# Antibody Fv design against a Ycfa family protein

The target is a Ycfa family protein, with this sequence: MSNKLLPVPRRELIRRLGKLGFVGPFPGAGHEYMSRGLLEVRIPNPHGSDISTALLQKILKRAGISREEWFDTD

The starting Fv, its heavy (H:) and light (L:) chains each numbered sequentially: VH: QVQLVQSGAEVKKPGSSVKVSCKASGGTFSKHTMSWVRQAPGQGLEWMGGILALFGLINYAQKFQGRVTITADESTSTAYMELSSLRSEDTAVYYCARMGKTQGNAFDIWGQGTMVTVSS VL: DIQMTQSPSTLSASVGDRVTITCRASRDISKYLAWYQQKPGKAPKLLIYLASTLESGVPSRFSGSGSGTEFTLTISSLQPDDFATYYCQQAYMTPPVTFGGGTKVEIK

A model of the two together, with the target as the first chain:
């Protein structure tokens, strides 16, 4: 069994994006965001729930983060 | 080993344009923000703009908006900066620099610099 | 835009001296500050990122500290190789990227 994406709390997403060089979170219109260079990534607010694997996949794609890079942050 | 190798020195007349190249080797190019930073003789560092080729994102410093064009060719792993309407004040060394992924928006790799001299 | 102010602009020191360079940001930038060394005719070289983390291969006599608006670069015992110009850079809100004006460390 290879590495599978799992749901993560919002705080864990922020922590791991930080390890990947993203700065923030910053206030934005409607949602907070984190940035790295020219790239901005919206940070969802699931109101206490984990960020689903489907949503996490979208975030990682938007952030230019491979599954390998993501798992290296654990 | 990632290296950024820039094109050679140029001497230009006022009113002309210059295009400087920056070729990346030994690593991924398109996933990093590539920036251009210049330094006039005896002066500090001045950011001109940058490109993130993977997503087609470009940003220019306000001072250079309208005169600078930054592009990239992913097939050759080369970034370009073109500065038009040159003046004597544009005499500087022009660096390309790569933003590292883990260094919190710091530039981890720099090209050797390209001297551009604008003389009347 | 975030302005970065370095001091002093020039510093004279001897081999073995402890050298401290200061960088101030016009607003709170948390820990998102980098330090660069530049020797004449050479590109800048990253020394420190995230205010206090040494880049790989940088000698341990270099250290950084600070958060918020005030940051320092310290060289614990100045070596001949350390005579150079040092720049800070805010890495908090980019673009635009902004640098300090530089500090030239000269032999006394």
């Amino acid at each position: 069994m290879s590495n599978k994406l799992l749901p993560v709390p919002r705080r864990e997403l922020i922590r791991r994006l930080g390890k990947l060089g993203f700065v923030g979170p910053f206030p934005g219109a409607g949602h907070e965001y984190m940035s790295r260079g020219l790239l901005e990534v919206r940070i969802p607010n699931p109101h206490g729930s984990d960020i689903s694997t489907a949503l996490l996949q979208k975030i990682l794609k938007r952030a230019g983060i491979s599954r390998e890079e993501w798992f290296d942050t654990d | 080993q990632v290296q950024l190798v820039q094109s050679g020195a140029e001497v230009k007349k006022p009113g002309s344009s210059v295009k400087v190249s920056c070729k990346a080797s030994g690593g991924t190019f398109s996933k990093h923000t590539m920036s251009w930073v210049r330094q006039a003789p005896g002066q500090g560092l001045e950011w001109m703009g940058g490109i993130l080729a993977l997503f087609g994102l470009i940003n220019y410093a306000q001072k250079f908006q309208g005169r600078v064009t930054i592009t990239a060719d992913e097939s050759t792993s080369t970034a370009y900066m073109e500065l038009s309407s040159l003046r004597s004040e544009d005499t500087a060394v022009y660096y390309c620099a790569r933003m590292g992924k883990t260094q919190g928006n710091a530039f981890d790799i720099w090209g050797q610099g390209t001297m551009v001299t604008v003389s009347s | 835009d975030i302005q970065m102010t370095q001091s002093p602009s020039t510093l004279s020191a001897s081999v073995g001296d402890r050298v401290t360079i200061t960088c101030r940001a016009s607003r709170d930038i948390s820990k998102y500050l980098a330090w660069y060394q530049q020797k004449p005719g050479k590109a800048p070289k990253l020394l420190i990122y995230l205010a206090s983390t040494l880049e790989s291969g940088v000698p341990s006599r270099f250290s950084g500290s600070g958060s918020g608006t005030e940051f320092t670069l310290t060289i614990s015992s100045l070596q001949p190789d350390d005579f150079a110009t040092y720049y800070c850079q805010q890495a908090y809100m980019t673009p635009p990227v902004t640098f300090g004006g530089g500090t030239k460390v000269e032999i006394k």

The structures and binding effects here are a prediction model's estimates, presumably sensible but never measured.

## Around target Leu38 and Leu39

Round 1 makes L:V97W in CDR-L3, where the valine has no steady contact with the target. The result is a better predicted binder and becomes the working design. L:Trp97 packs against Gly37 and Leu38 (unprefixed residues are the target's), and H:Thr33 and H:Asn59 pick up contacts with the same stretch. The indole probably covers surface that valine cannot reach.

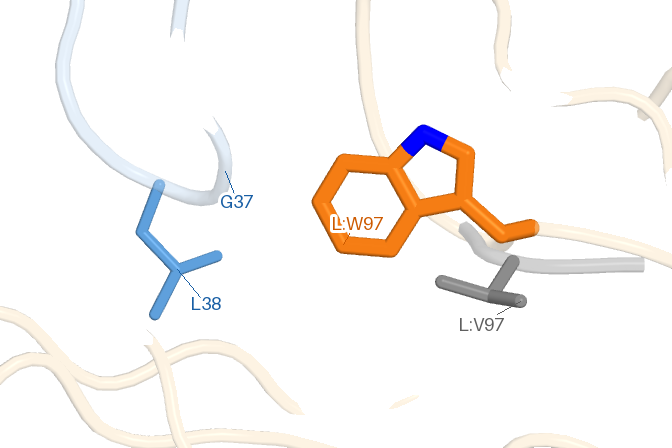
L:V97W beside Gly37 and Leu38, with the old side chain gray, the new one orange and target residues blue. These views use one predicted model apiece and draw its polar contacts as dashes; the description keeps to bonds found in a majority of the models.

Round 2 tries H:F55Y in CDR-H2, whose phenylalanine lies against Leu39, Ala63 and Gly64. It is about as good a predicted binder, and the working design stands. Tyrosine keeps Leu39 but exchanges the other packing for hydrogen bonds to the Arg62 and Gly64 backbone, apparently an even trade.

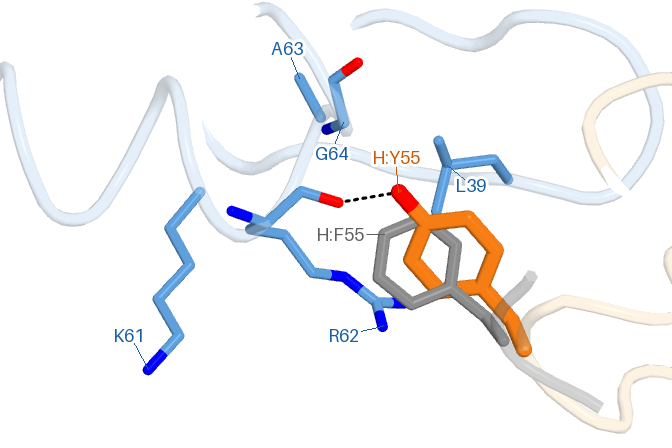
H:F55Y with Leu39, Arg62, Ala63 and Gly64.

Round 3, H:K31E/H:F55V, replaces that same ring along with a CDR-H1 lysine that forms a salt bridge with Glu69. This is a poorer predicted binder. H:Glu31 finds no stable partner, and H:Val55 only grazes Leu39 and Arg62. The charge reversal near Glu69, the lost packing or both could be responsible.

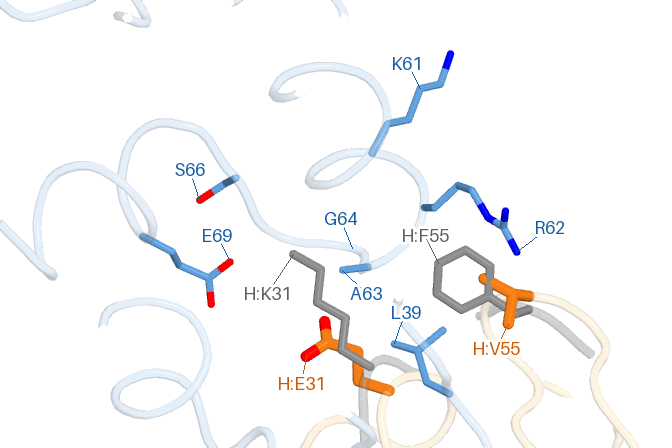
H:K31E/H:F55V with Leu39, Arg62, Gly64 and Glu69.

Round 4 is H:G50Q/H:N59Q; the glycine just brushes Leu38, while the asparagine packs against it. Again we get a poorer predicted binder. Both glutamines contact Leu38, but L:Trp97 loses Gly37 and Leu38, and H:Leu57 loses Leu39. The added bulk seems to displace more useful contacts.

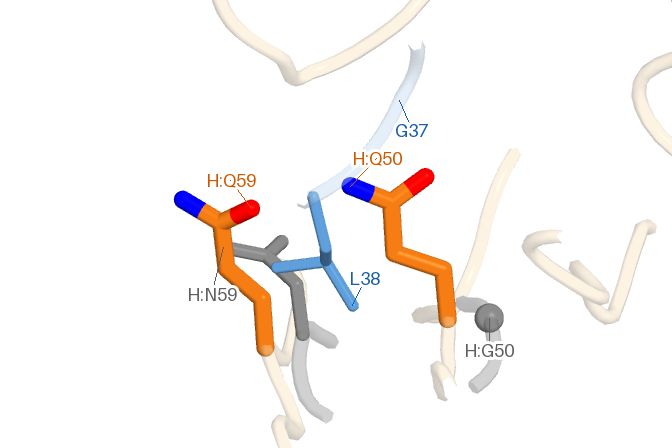
H:G50Q/H:N59Q next to Gly37 and Leu38.

Round 5, H:L57F/H:N59D, changes a leucine resting on Leu38 and Leu39, plus that asparagine on Leu38. The variant is neither a better nor a poorer predicted binder, and is set aside. H:Phe57 retains only Leu38, which H:Asp59 scarcely reaches, so this part of CDR-H2 appears to have some latitude.

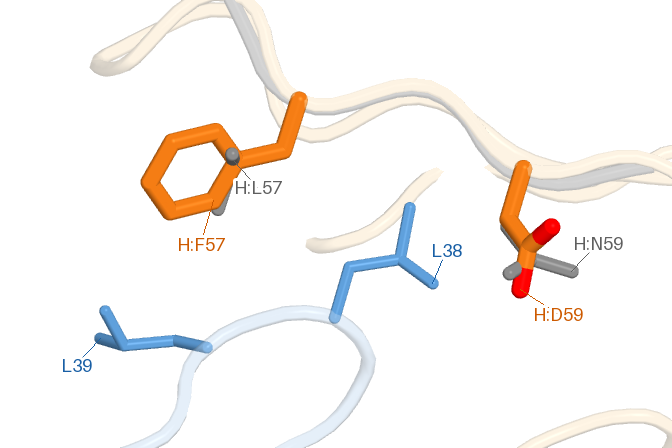
H:L57F/H:N59D alongside Leu38 and Leu39.

## The CDR3 loops and their neighbors

Round 6 makes H:K101L/L:M93I. The lysine has a salt bridge to Glu69 and a main-chain hydrogen bond with Gly21; the methionine packs on Phe26 and bonds to Ser35 through its backbone. We end up with a comparable predicted binder, so the working design stays. L:Ile93 preserves methionine's contacts, while H:Leu101 gives up lysine's and leans on Arg36. That packing may offset the lost salt bridge.

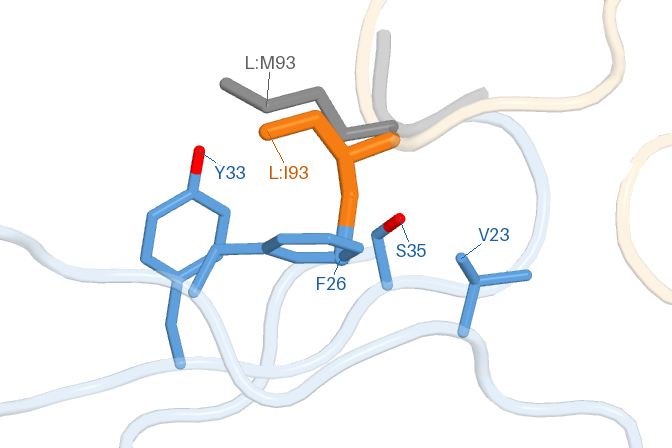
L:M93I near Phe26, Tyr33 and Ser35.

Round 7, H:K101L/L:P95L, removes the same lysine and its bonds to Glu69 and Gly21, together with a proline at the fringe of Leu38. This too is an essentially unchanged predicted binder and is not kept. H:Leu101 again meets Arg36, and L:Leu95 gets no more purchase on Leu38 than proline, suggesting its extra bulk goes unused.

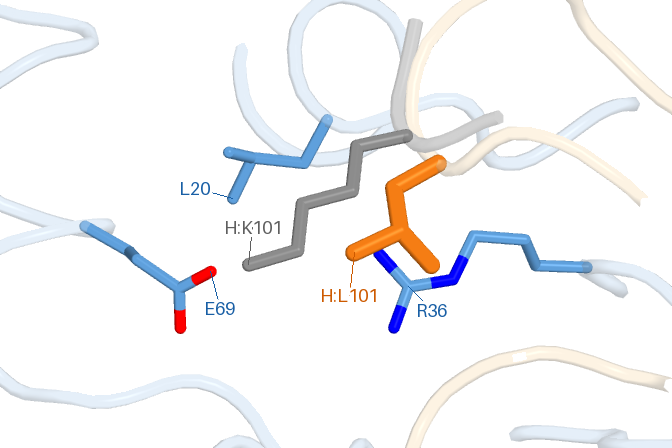
H:K101L with Leu20, Arg36 and Glu69.

Round 8 is H:F55L/H:N105R, replacing the ring on Leu39, Ala63 and Gly64 and an asparagine hydrogen-bonded to the Gly37 backbone. A far poorer predicted binder results. H:Leu55 holds only Leu39. H:Arg105 reaches Val23 and bonds to Ser35, but the Gly37 bond goes, as do the L:Met93 bond to Ser35 and the H:Lys101 salt bridge. The long arginine may disturb its neighbors, though the missing ring could matter as much.

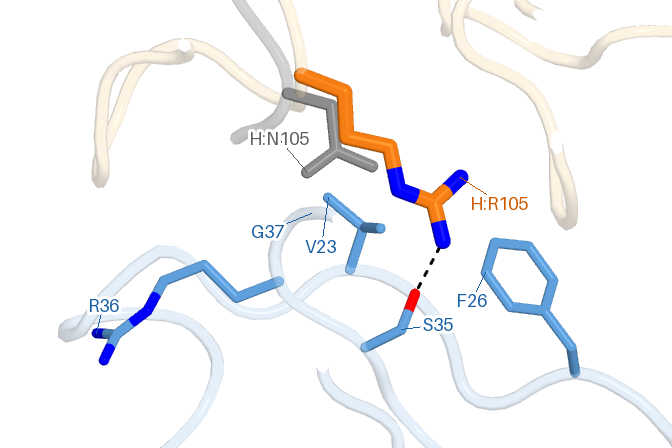
H:N105R among Val23, Ser35, Arg36 and Gly37.

Round 9 tries H:K101L/L:M93S, again changing the lysine bonded to Glu69 and Gly21 and the methionine on Phe26 and Ser35. This combination is a better predicted binder, and both edits enter the working design. H:Leu101 packs on Arg36, this time keeping the Gly21 bond. L:Ser93 retains Phe26 and Ser35 and adds packing and a hydrogen bond with Tyr33. Only position 93 differs from round 6, so serine is favored over isoleucine here, probably because its small side chain can place a hydroxyl by Tyr33.

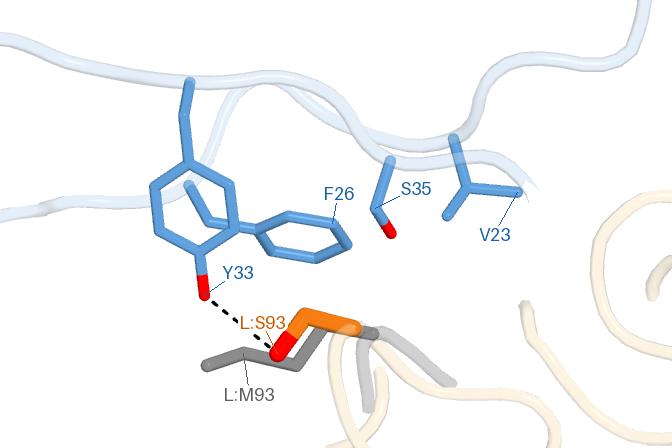
L:M93S with Phe26, Tyr33 and Ser35.

Round 10 makes H:M99I/H:G104A in CDR-H3, where methionine packs against Gly37 and glycine lightly touches Gly21 and Val23. The pair gives a better predicted binder and is carried forward. The contacts are unchanged and do not explain the gain. Both new residues are less flexible and might steady the loop, but their contributions cannot be separated.

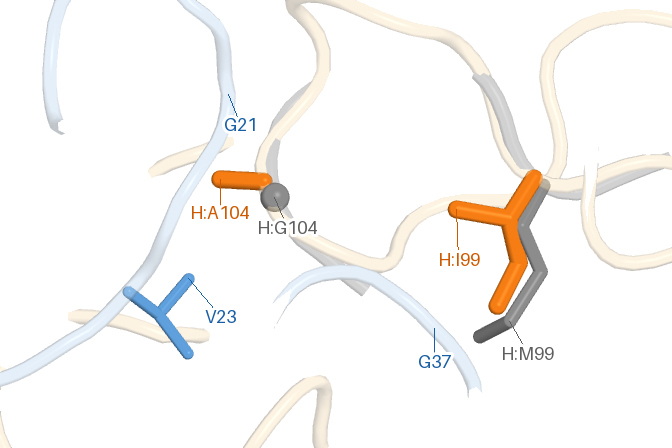
H:M99I/H:G104A near Gly21, Val23 and Gly37.

## From target Val23 to Leu39

Round 11, H:G50P/H:F55T, alters the glycine skirting Leu38 and the ring on Leu39, Ala63 and Gly64. It is a much poorer predicted binder. H:Thr55 hardly meets Leu39, and although H:Pro50 packs on Leu38, both H:Asn59 and L:Trp97 lose that residue. As in round 4, filling position 50 may crowd out the tryptophan, and the lost ring probably adds to the cost.

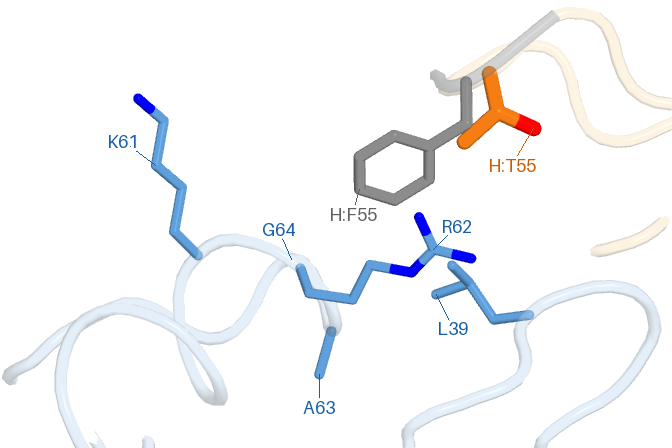
H:F55T with Leu39, Ala63 and Gly64.

Round 12 makes L:Y32R in CDR-L1, where tyrosine covers Val23 and Phe26 and hydrogen-bonds to the Gly24 backbone. The edit yields a poorer predicted binder. Arginine keeps only Val23. A flexible, charged side chain is likely a weak substitute for a ring that both covers nonpolar surface and positions a hydroxyl.

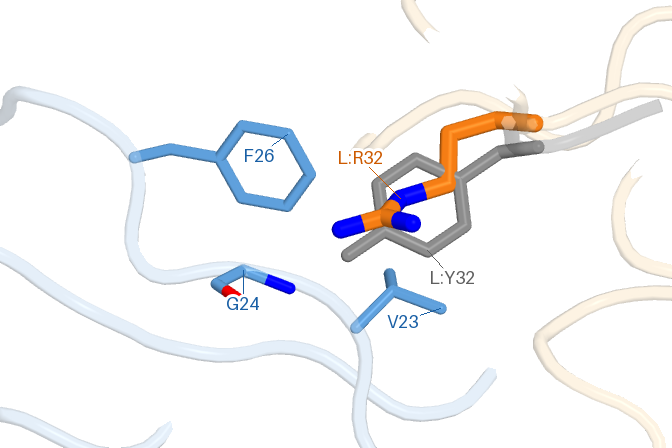
L:Y32R beside Val23, Gly24 and Phe26.

Round 13 is H:N59I/H:G100Q, changing the asparagine on Leu38 and a glycine in marginal contact with Arg36. Here the design is a far poorer predicted binder. H:Ile59 still packs on Leu38, but H:Gln100 makes no lasting contact and H:Ile99 comes off Gly37. Perhaps CDR-H3 needs glycine to adopt its shape, although the isoleucine cannot be ruled out.

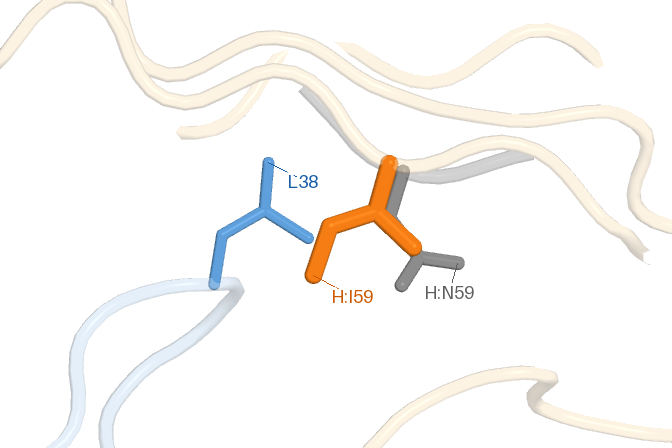
H:N59I next to Leu38.

Round 14 tries H:T33I/L:S93L. The threonine packs on Gly37 and Leu38 and hydrogen-bonds to the Leu38 backbone; the serine engages Phe26, Tyr33 and Ser35. What emerges is a much poorer predicted binder. H:Ile33 keeps the packing without the bond, L:Leu93 loses Tyr33, and H:Ile99 and L:Tyr32 slip from Gly37 and Phe26, respectively. Each edit removes a hydrogen-bonding hydroxyl, which plausibly loosens the fit.

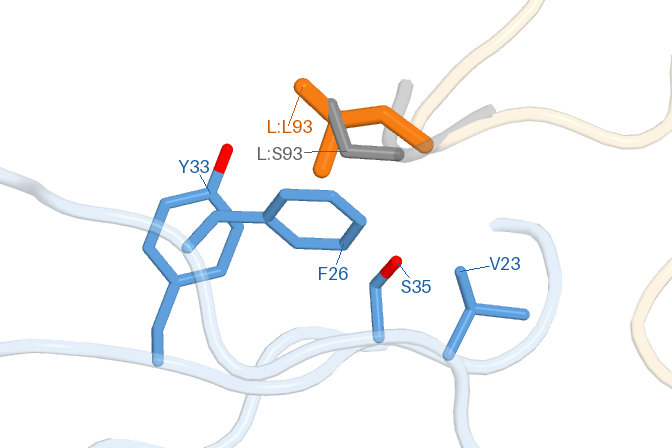
L:S93L with Phe26, Tyr33 and Ser35.

Round 15, H:T33M/L:W97N, replaces that threonine, with its bond to Leu38, and the tryptophan, both of which pack on Gly37 and Leu38. This variant is a poorer predicted binder. H:Met33 packs but makes no hydrogen bond, and L:Asn97 has no steady contact. Losing the indole probably undoes the gain of round 1, and the missing bond may contribute.

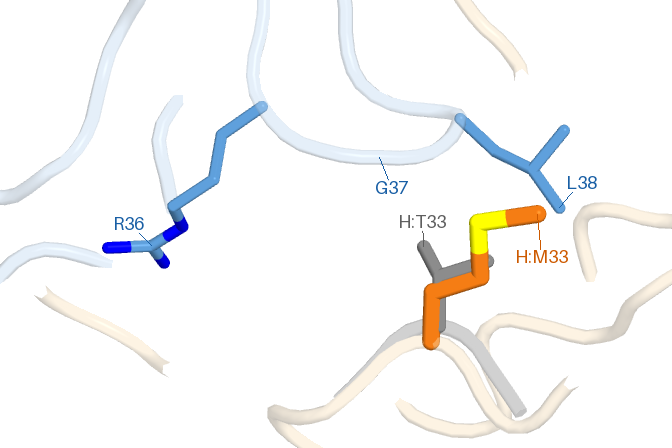
H:T33M near Arg36, Gly37 and Leu38.

## The whole interface

The best design is the working design from round 10, carrying H:M99I/H:K101L/H:G104A/L:M93S/L:V97W. It is a far better predicted binder than the start, and its interface is modelled with confidence.

Its sequence: VH: QVQLVQSGAEVKKPGSSVKVSCKASGGTFSKHTMSWVRQAPGQGLEWMGGILALFGLINYAQKFQGRVTITADESTSTAYMELSSLRSEDTAVYYCARIGLTQANAFDIWGQGTMVTVSS VL: DIQMTQSPSTLSASVGDRVTITCRASRDISKYLAWYQQKPGKAPKLLIYLASTLESGVPSRFSGSGSGTEFTLTISSLQPDDFATYYCQQAYSTPPWTFGGGTKVEIK

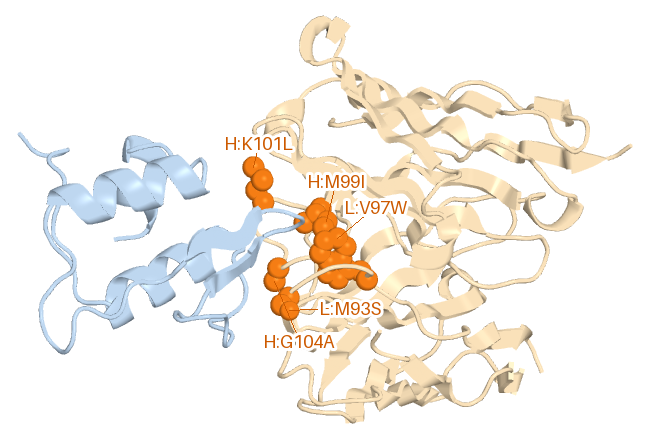
The final complex, target pale blue and binder pale orange, with side chains that differ from the start as orange spheres.

The predictions favor a binder that encloses the target's Gly37, Leu38 and Leu39. That means a large aromatic at L:97, nonpolar packing from H:52, H:57 and H:99, and short polar side chains, H:Thr33 and H:Asn105, bonding to the target backbone. Toward Ala63 and Gly64, H:55 seems to want a ring, either phenylalanine or tyrosine, though the smaller replacements were all tried alongside other edits.

Around Val23, Phe26 and Tyr33, the predictions favor tyrosine at L:32 and a small hydroxyl side chain at L:93, with L:Tyr92 also on Phe26. Glu69 is paired with H:Lys31, and a second lysine at H:101 appears dispensable.

The changes to avoid are arginine at L:32 and, judging from paired edits only, reversing the charge at H:31, trading the hydrogen-bonding residues at H:33, H:105 or L:93 for bulkier ones, and replacing the glycines at H:50 and H:100. In these models, extra bulk pays where it reaches uncovered target surface without displacing a neighbor.